Target, the DNA replication protein DnaD from Paenibacillaceae: MNNDAKKSWTDGMLAGMMSGSVSVPYLLIKYYRKLNLTDVEAMILIQMIAFKEKEMMDFPTHEDIQQRMTSSGEVVIKGLQKLVMGGIITIEEDFDRESGIQSERYNFTALYTRIAALLLEEQSKVKPLNLSPKQEDSSVSVKKKEDNVFLMFEREFARPLSPMECETISGWLDLDRYSLELITAALKESVFAGKLNFRYIDRILLEWSRNRVFTAEQAKEYSQKFRSGTR

Starting nanobody (VHH): QVQLVESGGGLVQPGGSLRLSCAASHRSFILYEMNWVRQPPGKGLEWVSGINPVDGETTYADSVEGRFTIIRDNDKKMVYLQMTSLKTEDTAVYYCARTQNSGGELRYEGQGTQVTVSS

Numbering is sequential along each chain rather than by an antibody scheme. The starting site combined a largely hydrophobic helix face on DnaD (I77, L80, Q81, V84, M85), strands carrying I91, Y106 and the acidic E93 and E104, and the loop residue F59. All structures and outcomes here were computed, so each verdict on binding is a prediction from a modelled interface, not a measurement.

## Candidate 1: Y32F/N52S

Nanobody Y32 rested on target I91, while N52 only grazed target M85. Predicted binding was essentially unchanged, and the starting design was kept. F32 retained the I91 contact and S52 had no stable partner, suggesting that neither the tyrosine hydroxyl nor the asparagine amide contributed much.

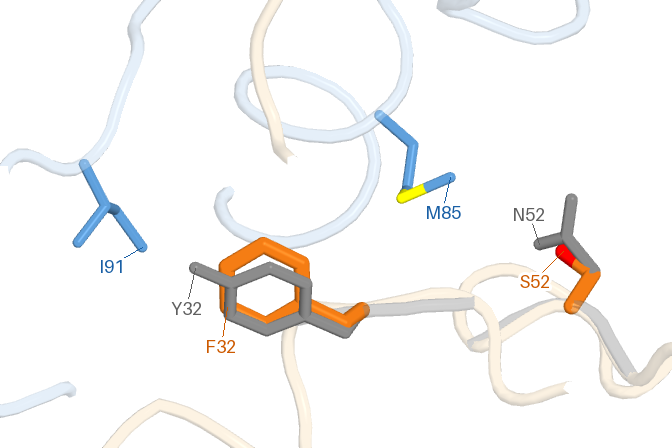
Y32F/N52S near target M85 and I91, with old side chains in gray, new ones in orange and target residues in blue. Here and below, any dashes link polar atoms that lie close in one sampled model; only those that persist from model to model count as bonds in the text.

## Candidate 2: R27P/S28R/V54I

Nanobody R27 lay against target F59 and hydrogen-bonded to its backbone. Its own backbone bonded to target E104, as did both the backbone and side chain of S28, while V54 touched target Q81 and M85. The variant was predicted to bind far worse. No reliable pose emerged, but proline lacks a backbone NH and may have disrupted the bonding to E104.

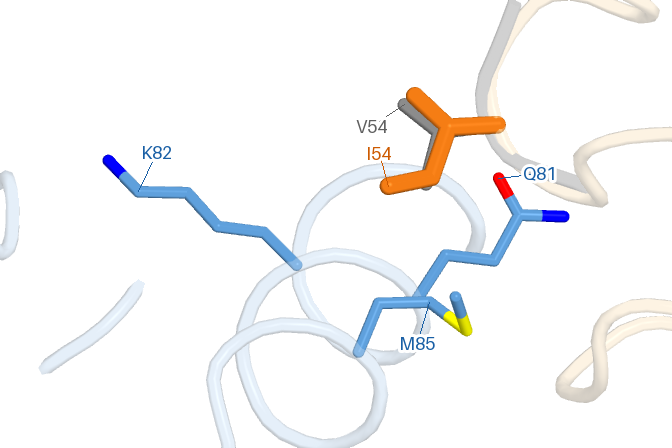
V54I overlaid on the earlier pose, beside target Q81, K82 and M85.

## Candidate 3: R27K

This mutation replaced only the arginine that contacted target F59 and E104. It came out level in the prediction, so R27 stayed. Lysine lost the hydrogen bond to F59 but preserved the packing and the backbone bond to E104. A long, flexible, positive side chain therefore seemed sufficient.

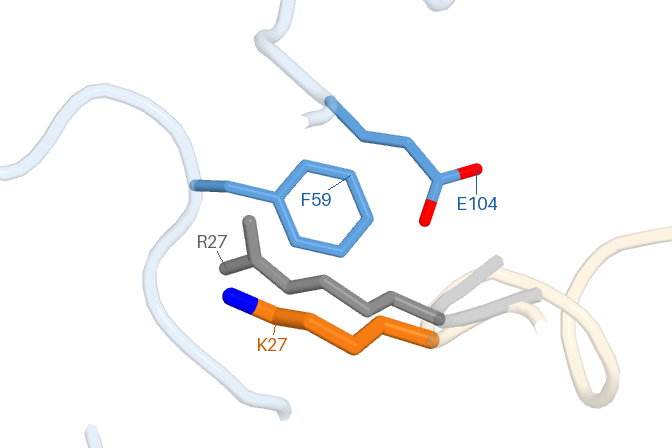
R27K with target F59 and E104.

## Candidate 4: S28R/V54Q

Nanobody S28 hydrogen-bonded to target E104, and V54 sat against target Q81 and M85. The modelled interface deteriorated sharply, leaving no dependable pose. Arginine might seem a natural partner for glutamate, but it may not have fitted where serine did. The polar glutamine could also have been responsible.

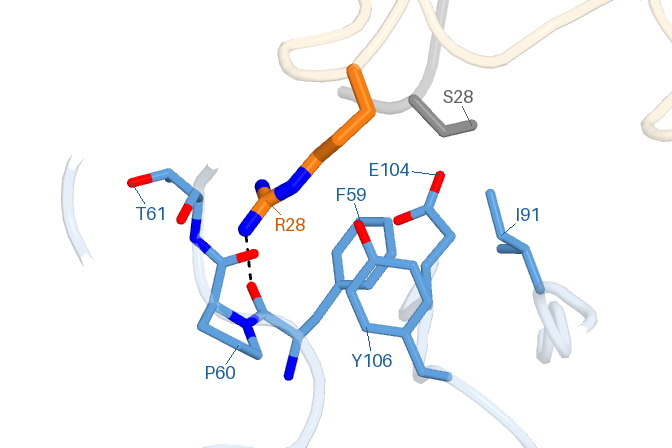
S28R among target F59, T61, E104 and Y106.

## Candidate 5: N52Q/V54I/D55E

Nanobody N52 brushed target M85, V54 contacted target Q81 and M85, and D55 had no consistent partner. This combination was predicted to bind better and became the best design so far.

In a shifted pose, I54 settled against target E74, I77 and K78, E55 formed a salt bridge with K78, and Q52 just reached target Q81. Nanobody Y32 gained target M85, although L31 lost its packing on target Q81 and Y106. The larger side chains at 54 and 55 plausibly reached the helix better, but none of the mutations was tested alone.

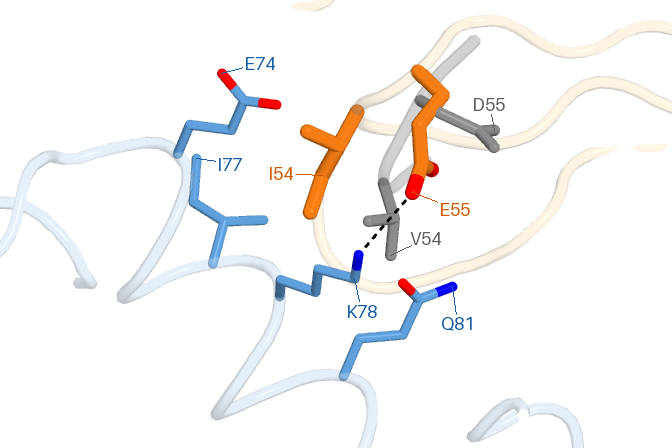
V54I/D55E with target E74, I77, K78 and Q81.

## Candidate 6: R27W/L31F/E33Q

Nanobody R27 still engaged target F59 and E104, L31 leaned on target L80, and E33 skimmed target Q81. The candidate came out far behind in the prediction. It could not be placed reliably, so crowding by the two aromatic rings was only a possible cause.

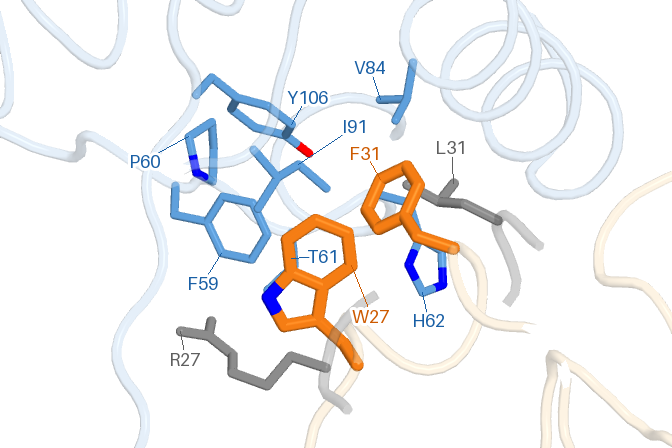
R27W/L31F amid target F59, H62, V84, I91 and Y106.

## Candidate 7: R27P/L31W/T59A

These mutations replaced the arginine on target F59, the leucine on target L80 and a threonine without lasting contacts. They were predicted to weaken binding greatly, and gave no trustworthy pose. Proline may have distorted the nanobody loop, or tryptophan may have overfilled the leucine's space.

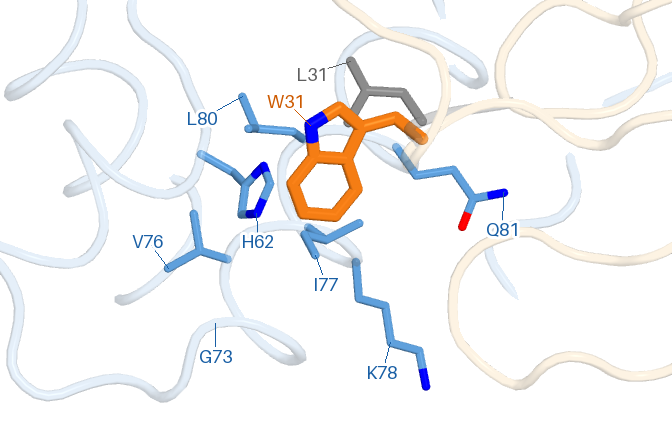
L31W overlaid on the earlier pose, near target H62, I77, L80 and Q81.

## Candidate 8: I30T/S102F

Nanobody I30 packed against target H62 and I77, while S102 lightly touched target V84, M85 and G87. The modelled interface deteriorated. T30 made a backbone hydrogen bond to target Q81 but lost the isoleucine's packing, and F102 lay on M85. The hydrophobic contact lost at 30 may have outweighed any gain, though the ring could itself have been unfavorable.

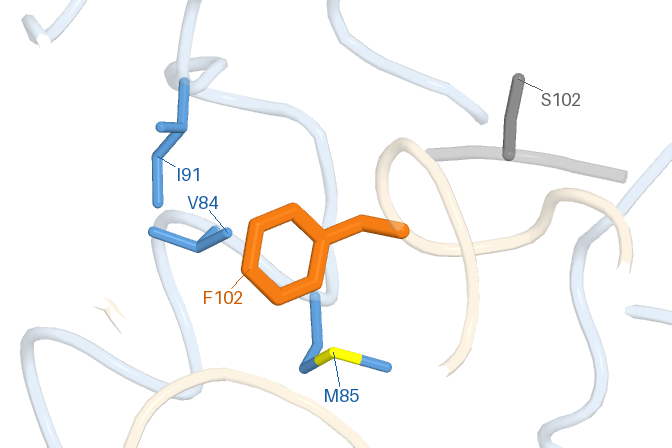
S102F beside target V84, M85 and I91.

## Candidate 9: L31K

Nanobody L31 sat against target L80. With this single mutation, the design was predicted to bind far worse. No convincing pose remained, probably because a charged amine is costly to bury against a hydrophobic helix face.

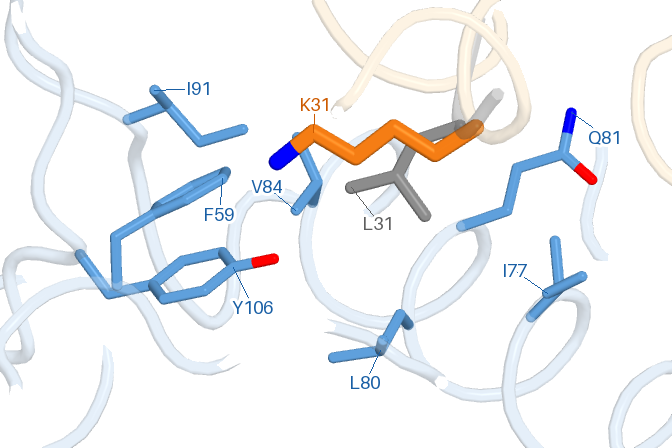
L31K overlaid on the earlier pose, among target I77, L80, V84 and I91.

## Candidate 10: I54L/S102L

Nanobody I54 contacted target E74, I77 and K78, whereas S102 scarcely reached target V84, M85 and G87. The modelled interface improved, and both mutations were carried forward.

L54 kept the same partners. L102 packed against target M85 and G86 and formed a backbone-to-backbone hydrogen bond with M85. As the pose shifted, nanobody Q3 also bonded to target E93, and Y32 reached target V84. The contacts suggested that leucine at 102 mattered more, by covering the methionine as serine could not, although the two effects were not separated.

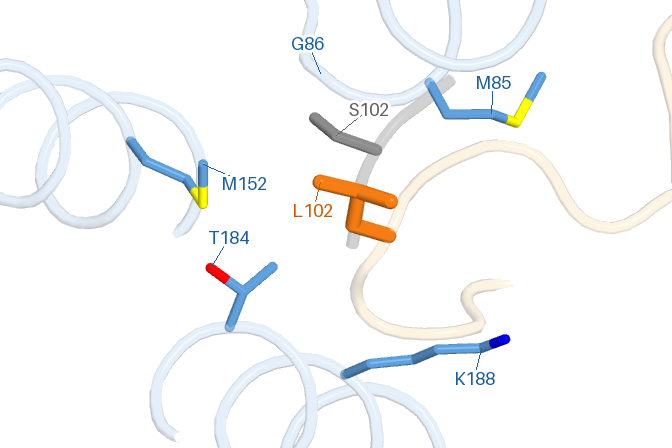
S102L with target M85, G86, M152, T184 and K188.

## Candidate 11: R27Y/G104E

Nanobody R27 contacted target F59 and E104, while nanobody G104 had no regular partner. The prediction put this pair far behind the best design so far. The nanobody adopted a different pose, with Y27 against target F59 and T61 and hydrogen-bonded to target H62, and the new glutamate unpaired. Losing the backbone bond to target E104 may have cost more than these contacts returned.

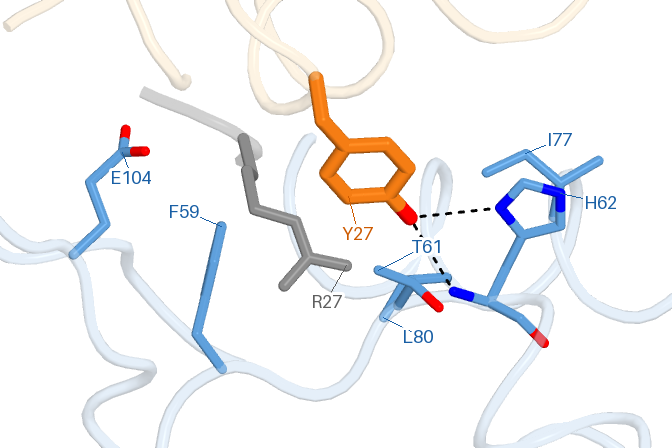
R27Y with target F59, T61, H62 and E104.

## Candidate 12: S28R/L31R/L102N

Nanobody S28 bonded to target E104, L31 contacted target L80 and Q81, and L102 covered target M85 and G86. Replacing them was predicted to weaken binding. The mutated residues moved to another surface, where R28 paired with target D176, R31 with target D176 and D202, and N102 touched target S179. Those salt bridges apparently did not compensate for leaving the original site.

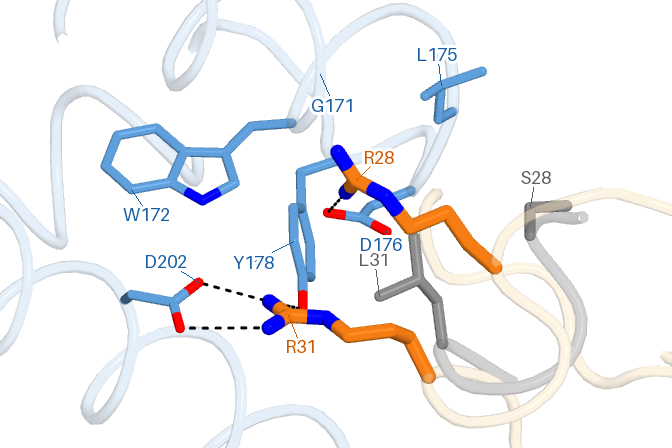
S28R/L31R near target L175, D176, Y178 and D202.

## Candidate 13: R27Y/S28K/G103L

Nanobody R27 and S28 both bonded to target E104, R27 also lay on target F59, and G103 made no persistent contact. A large deterioration of the modelled interface followed. With no credible pose, contacts could not explain it, though changing both partners of E104 was a plausible cause.

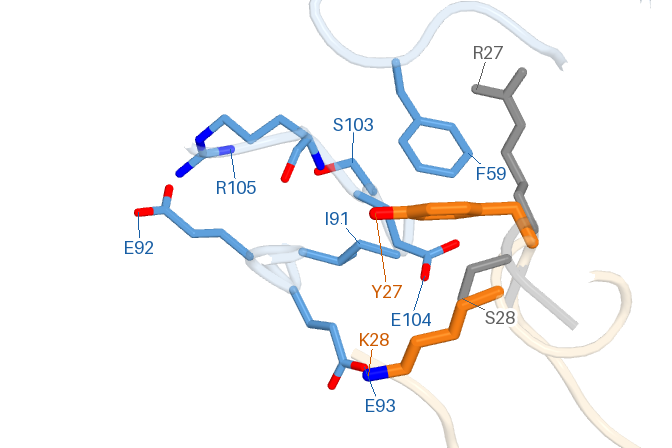
R27Y/S28K overlaid on the earlier pose, near target F59, E93 and E104.

## Candidate 14: L102R

Nanobody L102 packed against target M85 and G86 and bonded to the M85 backbone. The arginine variant was predicted to bind worse. R102 only grazed target M85 and D176, the backbone bond disappeared, and nanobody Y32 also lost M85. As a single mutation, this supported a preference for leucine's nonpolar surface over a charge here.

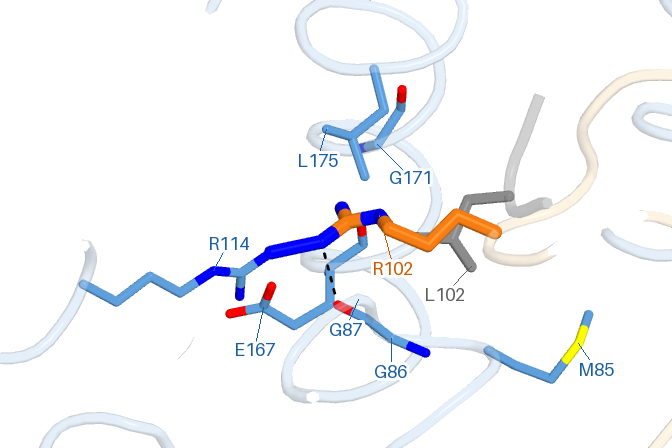
L102R near target M85, G86 and G87.

## Candidate 15: R27F/T58A

Nanobody R27 engaged target F59 and E104, while T58 had no steady partner. This pair fell far behind in the prediction and yielded no reliable pose. The ring at 27 was the likelier cause, since every candidate with an aromatic there had fared similarly, although T58A could have affected the nanobody's own structure.

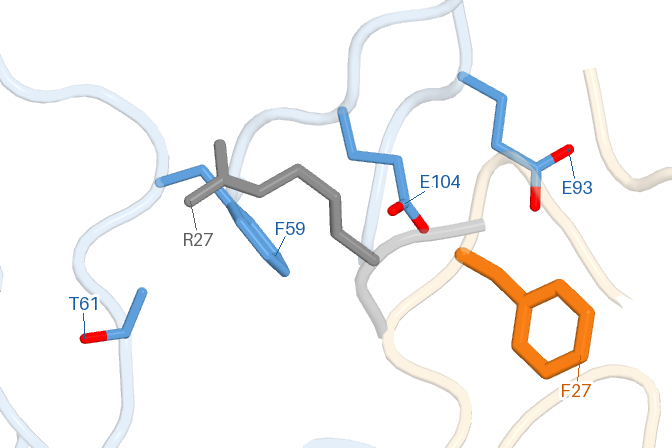
R27F overlaid on the earlier pose, beside target F59, T61, E93 and E104.

## Candidate 16: Y32F/L102W/R107Y

Nanobody Y32 touched target V84 and M85, L102 covered target M85 and G86, and R107 formed a salt bridge with target E93. Binding was predicted to weaken substantially. F32 and W102 both still packed against the target, but the backbone bond at 102 was lost and Y107 hardly reached E93. Because Y32F had been tolerated in candidate 1, the missing salt bridge and the bulky tryptophan were the stronger suspects.

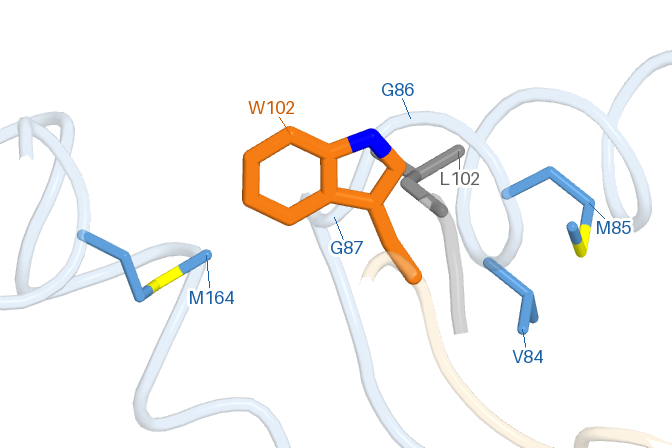
L102W with target V84, M85, G86 and G87.

## Candidate 17: G103S

Nanobody G103 had no stable contact with DnaD. The serine variant came out ahead in the prediction and was kept. Its hydroxyl hydrogen-bonded to target K134. In the shifted pose, nanobody E33 formed a salt bridge with target K145, Q39 bonded to the backbone of target A158, and L45 met target E154. Serine may have helped both by supplying a hydrogen bond and by making the loop less flexible.

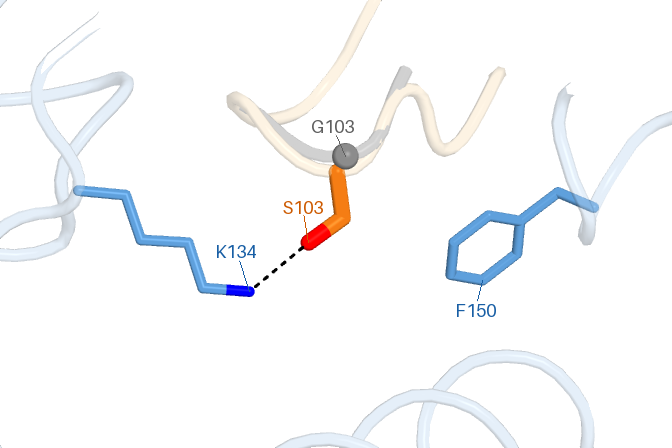
G103S with target K134 and F150.

## The overall best design

Candidate 17, carrying N52Q/V54L/D55E/S102L/G103S, ranked highest. It was predicted to bind far better than the start, with moderate confidence in its modelled interface.

Final sequence: QVQLVESGGGLVQPGGSLRLSCAASHRSFILYEMNWVRQPPGKGLEWVSGIQPLEGETTYADSVEGRFTIIRDNDKKMVYLQMTSLKTEDTAVYYCARTQNLSGELRYEGQGTQVTVSS

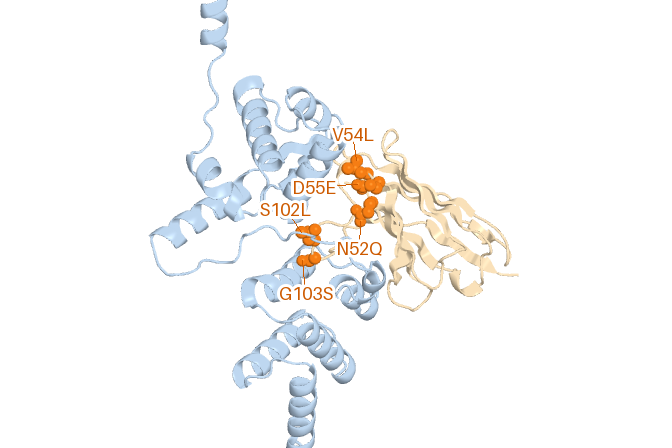
The final complex, with DnaD in pale blue, the nanobody in pale orange and side chains that differ from the start as orange spheres.

## What the predictions favored

Near target F59 and the acidic strands, the predictions favored arginine or lysine at nanobody position 27, serine at 28 to hydrogen-bond with target E104, and retained arginines at 98 and 107 opposite target E93.

Along the helix, they favored medium-sized aliphatic side chains: nanobody I30 on target I77, L31 on target L80, leucine or isoleucine at 54 against target E74, I77 and K78, and L102 on target M85, which the aromatic ring at nanobody position 32 also covered. Polar contacts complemented this packing, with glutamate at 55 for target K78 and serine at 103 for target K134. Nanobody L45, W47, L106 and Y108 extended the final interface over target L151, E154 and P160, but were never varied.

The clearest things to avoid were lysine at nanobody position 31 and arginine at 102, each predicted to weaken binding on its own. Proline or aromatics at 27, long positive side chains at 28, aromatics at 31 or 102, threonine at 30 and tyrosine at 107 also looked unfavorable, though they were only tested alongside other mutations.